Q: A loop proline, set between a glycine and an isoleucine, marks this site on Cas2, a CRISPR-associated endonuclease from Micromonosporaceae. The binder is a nanobody, and both chains are numbered sequentially, without antibody numbering.

Target: MNRPVLVVYDIVNDRRRAEVRARLGPIADRFQYSGWLVPPEVNLTAARVVADLAAVAGPADRIHGHAPCPDCARRARWLPARQPHRLTRQPGWTAH

Starting nanobody: EVQLVESGGGLVQAGGSLRLSCVASGITLENRLLAWYRQPPGNERDWVATILRDFLKYADSVKGRFTVSRDNAKNTLYLQMNSLEPEDTATYYCWDYDRRIWGQGTLVTVSS

Modelled complex:
Amino acid sequence: MNRPVLVVYDIVNDRRRAEVRARLGPIADRFQYSGWLVPPEVNLTAARVVADLAAVAGPADRIHGHAPCPDCARRARWLPARQPHRLTRQPGWTAH
Amino acid sequence: EVQLVESGGGLVQAGGSLRLSCVASGITLENRLLAWYRQPPGNERDWVATILRDFLKYADSVKGRFTVSRDNAKNTLYLQMNSLEPEDTATYYCWDYDRRIWGQGTLVTVSS
Repeated sequence: MNRPVLVVYDIVNDRRRAEVRARLGPIADRFQYSGWLVPPEVNLTAARVVADLAAVAGPADRIHGHAPCPDCARRARWLPARQPHRLTRQPGWTAH
Repeated sequence: EVQLVESGGGLVQAGGSLRLSCVASGITLENRLLAWYRQPPGNERDWVATILRDFLKYADSVKGRFTVSRDNAKNTLYLQMNSLEPEDTATYYCWDYDRRIWGQGTLVTVSS
């Protein structure tokens, strides 16, 4: 079963941080400055996503990926949860 | 051997349209995570659009103007570009995520 991949990072260098964003933008939705959600339709594992980003990371950088199960993903909470209209994403990630 | 070949670029006036093609050999494009990128002169490669089956995603700068599509029978990825602006001037590349391969690129020049 395809799972979303939650990606968070601390990237020290501005150029490397821009490169990480460039690699995530095509496949993921940004929800915070250093937080991204790869929707389950993209069908990538956390290991694959982190490995792809590791190619541009430096020794002081930190990158984490997590592929929560469907029940765990449904338990996720957001602040601000009650901002209408801004919660809508294109169907890619909201379909699960 | 896997190859991607882009074509359809050229010179066009602002407001015009072009359709780019990316023909694949050595792989079948169906069910693959594919993207278009562009590299403006003297700048880094920028993401334009992604397709995987019915999943579609566009960069904010091209939403509503560009459409990505795939013809599985022709093993070809397309980028329809409408309402072109001078800022769209770039070499356009197709990209296969899994193989991490680019084509040679096709140059699009949009004049004022």

How do they meet?

A: Every structure and binding outcome here is inferred by computation, not observed. The binder's W47, T50 and K57 meet the target's G25–A28 stretch, which includes that proline, P26. Binder L33 lies against target I27, and binder L52 and F55 against target V42. In CDR3, Y97, D98 and R100 face the target helix bearing R48 and D52. Each mutant is built on and compared with the incumbent, the best design so far.

Q: What does L33S/L52G/K57Y/Y97W do, across all three CDRs?

A: It comes out far behind in the prediction, with no reliable placement on the target. Serine and glycine remove hydrophobic bulk that met target I27 and V42, while the other changes introduce larger rings. No single change can be blamed.

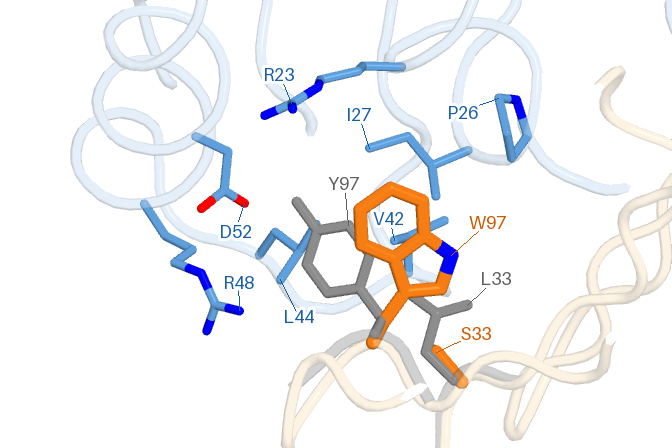
Y97W and L33S overlaid on the earlier pose near target I27, R48 and D52, with old side chains gray, new ones orange and target residues blue. Dashes in these pictures mark polar contacts in a single prediction; the text counts only contacts that most of the models share.

Q: And Y97K alone, in CDR3?

A: The prediction puts it far behind, without a settled pose. The tyrosine lies against target I27, L44 and R48 and hydrogen-bonds to target D52. Lysine probably replaces that broad ring poorly, and brings positive charge near R48.

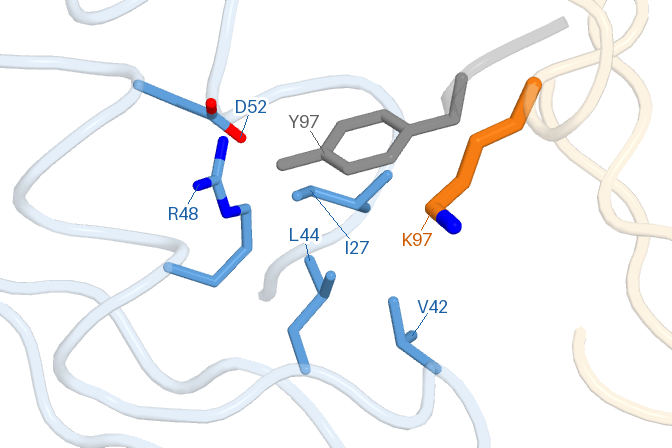
Y97K beside target I27, L44, R48 and D52.

Q: What about L33I/F55T/Y97W/D98A?

A: This mutant comes out behind, and its placement is uncertain. Threonine removes the ring against target E41 and V42, and alanine cannot keep the salt bridge to target R48. Either might contribute, as might the reshaped side chains at 33 and 97.

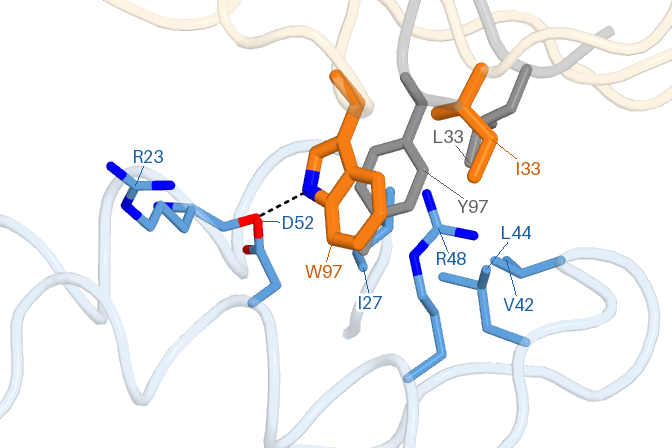
Y97W and L33I near target I27, V42 and D52.

Q: How does T28I/L33T/F55W/D98N fare?

A: It is predicted to be about level. Binder W55 lies against the target's R89 and W93–A95, T33 meets target V42, and N98 trades the salt bridge for a hydrogen bond to that valine's backbone. Binder I28 makes no lasting contact, and Y97 loses its bond to target D52. Gains and losses may cancel.

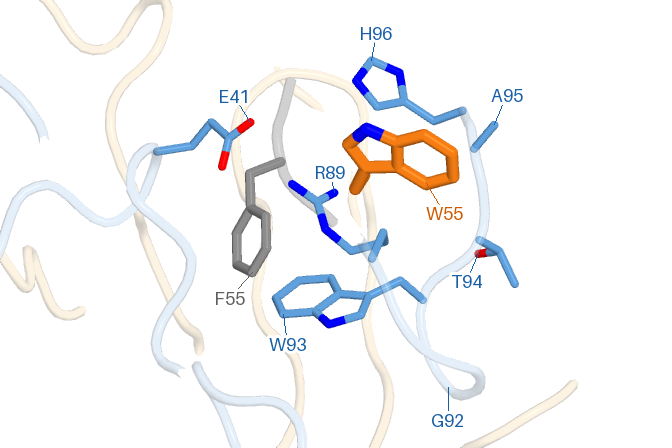
F55W with target R89, W93, T94 and A95.

Q: What happens with K57Y, in CDR2?

A: It falls far behind in the prediction, and no dependable pose emerges. The lysine donates hydrogen bonds to the backbone of target G25 and A28. A rigid tyrosine probably cannot reach those carbonyls as a flexible amine does.

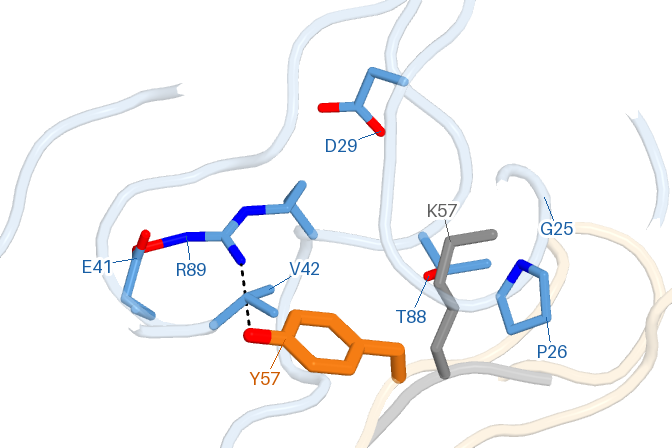
K57Y near target G25, P26 and D29.

Q: And F55W by itself, in CDR2?

A: This one comes out ahead in the prediction and becomes the incumbent. Tryptophan keeps phenylalanine's contacts with target E41 and V42 and adds I27 and P39. The wider ring seems to cover more hydrophobic surface, although binder L33 and Y97 lose touch with I27.

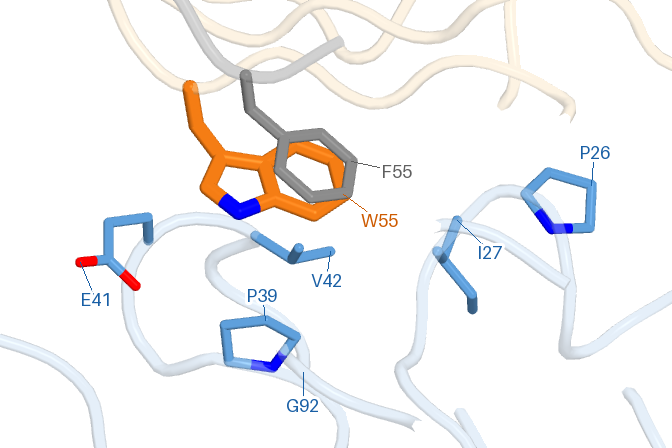
F55W among target I27, P39, E41 and V42.

Q: What does K57F do?

A: The prediction leaves it far behind, with no trustworthy pose. Phenylalanine's side chain cannot hydrogen-bond to the target's G25 and A28 backbone. Together with the tyrosine result, this suggests that the lysine's amine matters.

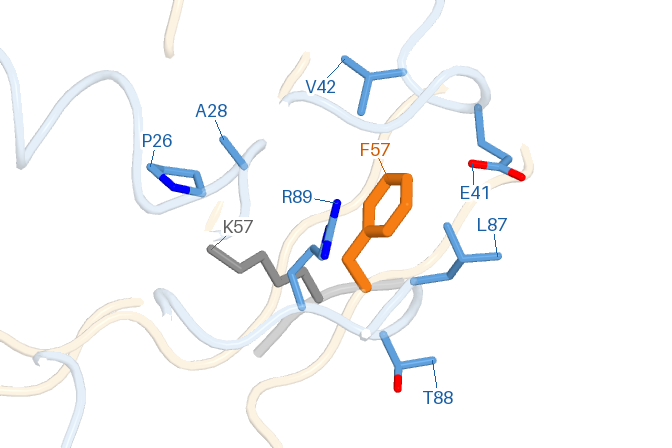
K57F near target P26 and A28.

Q: How about L52A, also in CDR2?

A: It comes out ahead in the prediction and is carried forward alongside W55. Alanine still touches target V42, binder L33 and Y97 regain target I27, and binder R53 meets target E41. Trimming the leucine may let its neighbours settle closer.

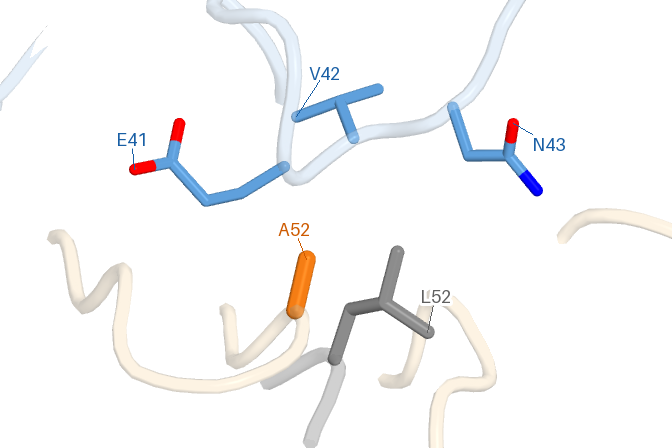
L52A beside target E41, V42 and N43.

Q: What comes of Y97F?

A: The predicted result is about even, so tyrosine stays. Phenylalanine gives up the hydrogen bond to target D52 and the contacts with L44 and R48, lying against P26 and I27 instead. The ring appears to matter more than its hydroxyl.

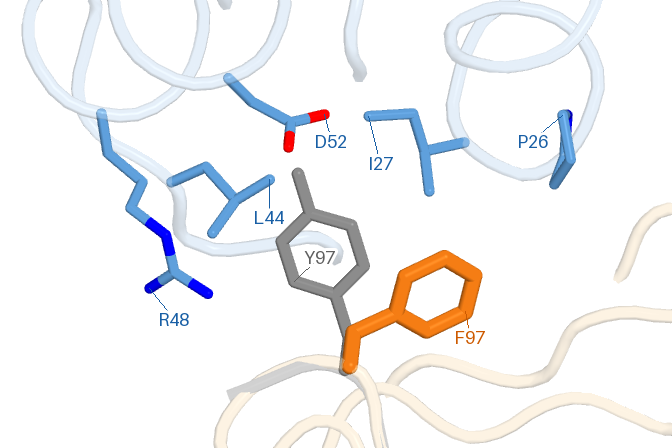
Y97F with target P26, I27 and D52.

Q: And L33A/T50W/Y97K/R100V?

A: It lands far behind in the prediction and cannot be placed with confidence. The changes remove the threonine bonded to target P26's backbone and the arginine paired with target D52, and shrink binder 33. Y97K already does badly alone, so the others cannot be judged.

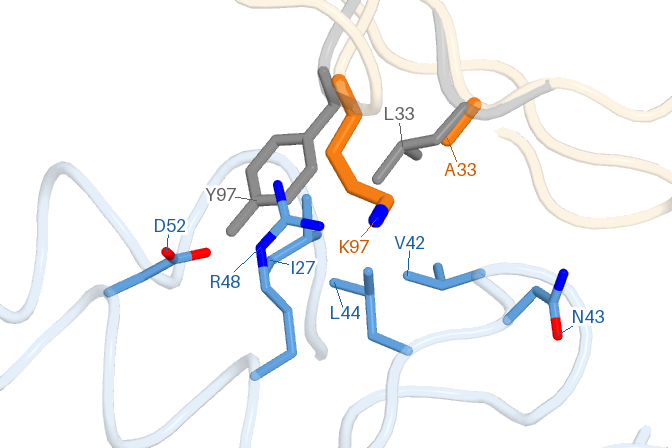
Y97K and L33A overlaid on the earlier pose near target I27, V42 and R48.

Q: What about L29I/E30S/L33T/D98N, mostly in CDR1?

A: The prediction is roughly a tie. Binder 29 and 30 have no stable contacts before or after. T33 hydrogen-bonds to target V42's backbone, and W55 to target D29. Perhaps offsetting this, N98 only grazes target R48, with no salt bridge, and Y97 loses its bond to target D52.

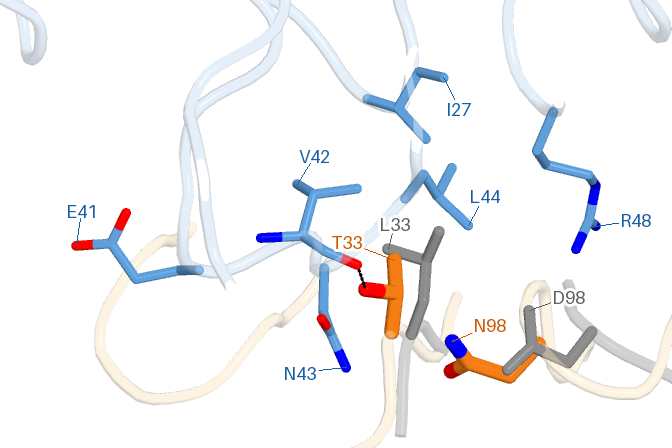
L33T and D98N near target V42, N43 and R48.

Q: How does A52K/L56A/Y97F/D98R do?

A: It comes out behind in the prediction, and the pose moves. Binder K52 bonds to target V42's backbone, A56 stays out of contact, and F97 keeps only target I27. R98 replaces the salt bridge with a like charge brushing target R48. That charge, or renewed bulk at binder 52, could be responsible.

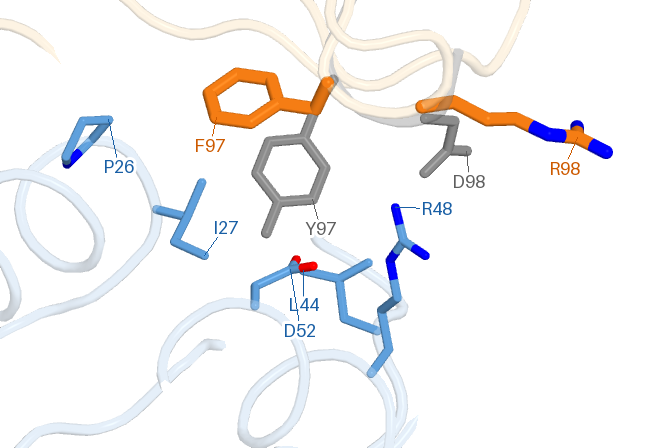
Y97F and D98R near target I27, R48 and D52.

Q: And N31G/L33A/Y97F/D98Q, in CDR1 and CDR3?

A: The prediction places it ahead, and all four changes enter the incumbent. Binder G31 skims target N43, while A33 keeps only target V42. F97 rests on target P26 and I27, and the backbones of F97 and Q98 hydrogen-bond to target R48, replacing the salt bridge. W55 also bonds to target D29. Since Y97F alone is about even, the gain presumably involves the other changes, but none can be singled out.

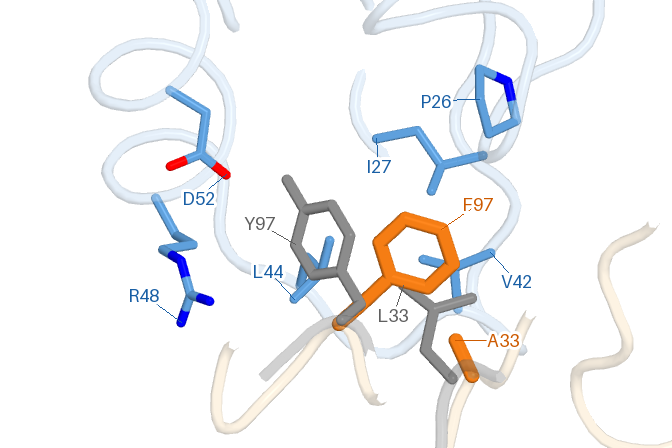
Y97F and L33A with target P26, I27, V42 and R48.

Q: What does E30S do alone, in CDR1?

A: It comes out about level in the prediction and is not kept. Neither glutamate nor serine holds a contact with the target, so the lost charge seems unimportant.

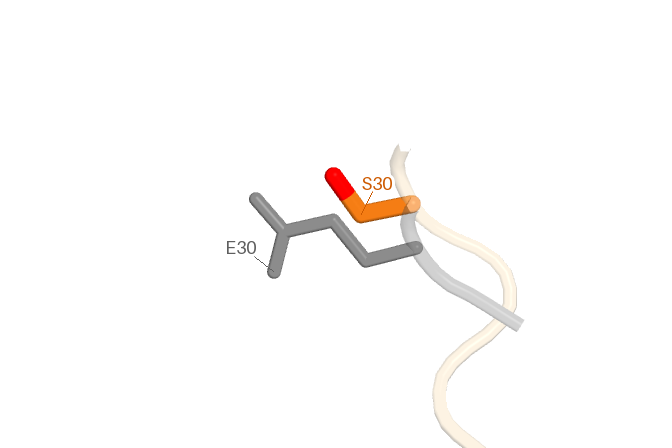
E30S, with no target residue near enough to draw.

Q: And R53G, in CDR2?

A: The predicted standing hardly moves, so arginine remains. It lies against target E41 without forming a salt bridge, and glycine only just reaches that residue. The contact apparently contributes little.

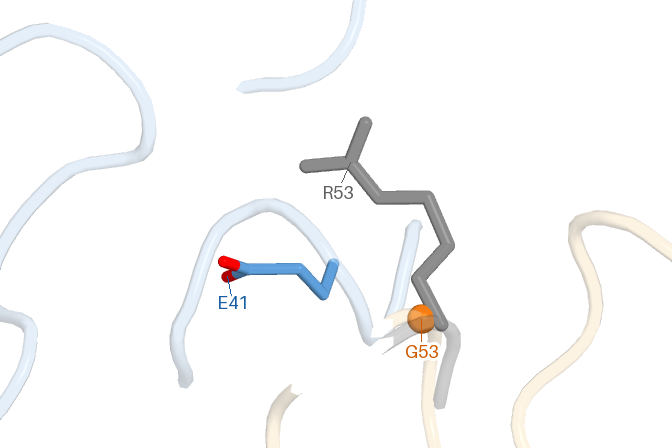
R53G beside target E41.

Q: What about T28D, in CDR1?

A: It draws about even in the prediction, leaving the incumbent unchanged. Neither residue makes a lasting target contact, which probably explains why the added charge is tolerated.

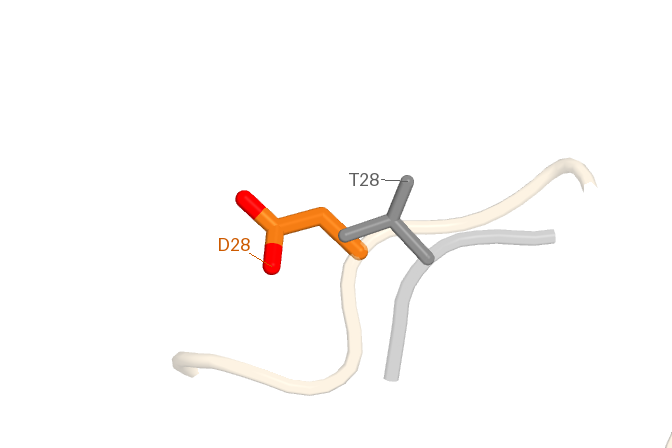
T28D, with no target residue close enough to show.

Q: Which design is best overall?

A: The one carrying N31G/L33A/L52A/F55W/Y97F/D98Q comes out far ahead of the start in the prediction, with a confidently modelled interface.

Final nanobody: EVQLVESGGGLVQAGGSLRLSCVASGITLEGRALAWYRQPPGNERDWVATIARDWLKYADSVKGRFTVSRDNAKNTLYLQMNSLEPEDTATYYCWDFQRRIWGQGTLVTVSS

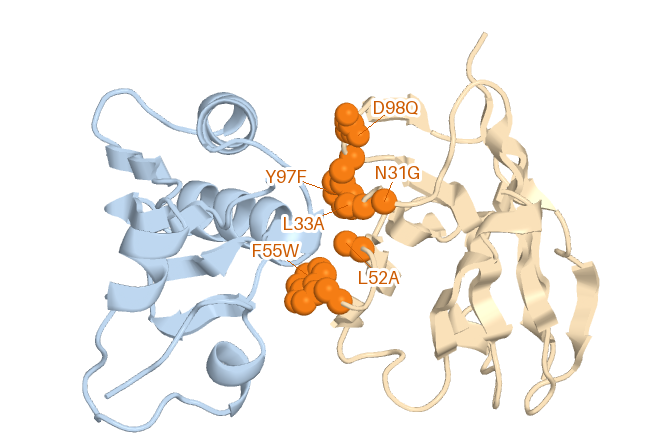
The final complex, with the target pale blue, the binder pale orange and side chains that differ from the start as orange spheres.

Q: What does this target want from a binder?

A: The predictions favor lysine at binder 57, bonding to the backbone of target G25 and A28, and tryptophan at 55, spanning target I27, D29, P39, E41 and V42. Beside target V42, they prefer alanine to leucine at binder 52 and accommodate alanine at 33. At binder 97 they favor tyrosine or phenylalanine against target I27, and neutral glutamine suits 98 in the final combination.

Binder W47 and T50 hold target P26, and R100 pairs with target D52, though none is tested alone. Binder 28, 30 and 53 tolerate the changes tried. The predictions argue against tyrosine or phenylalanine at 57 and lysine at 97 and, less certainly, against lysine at binder 52 or arginine at 98.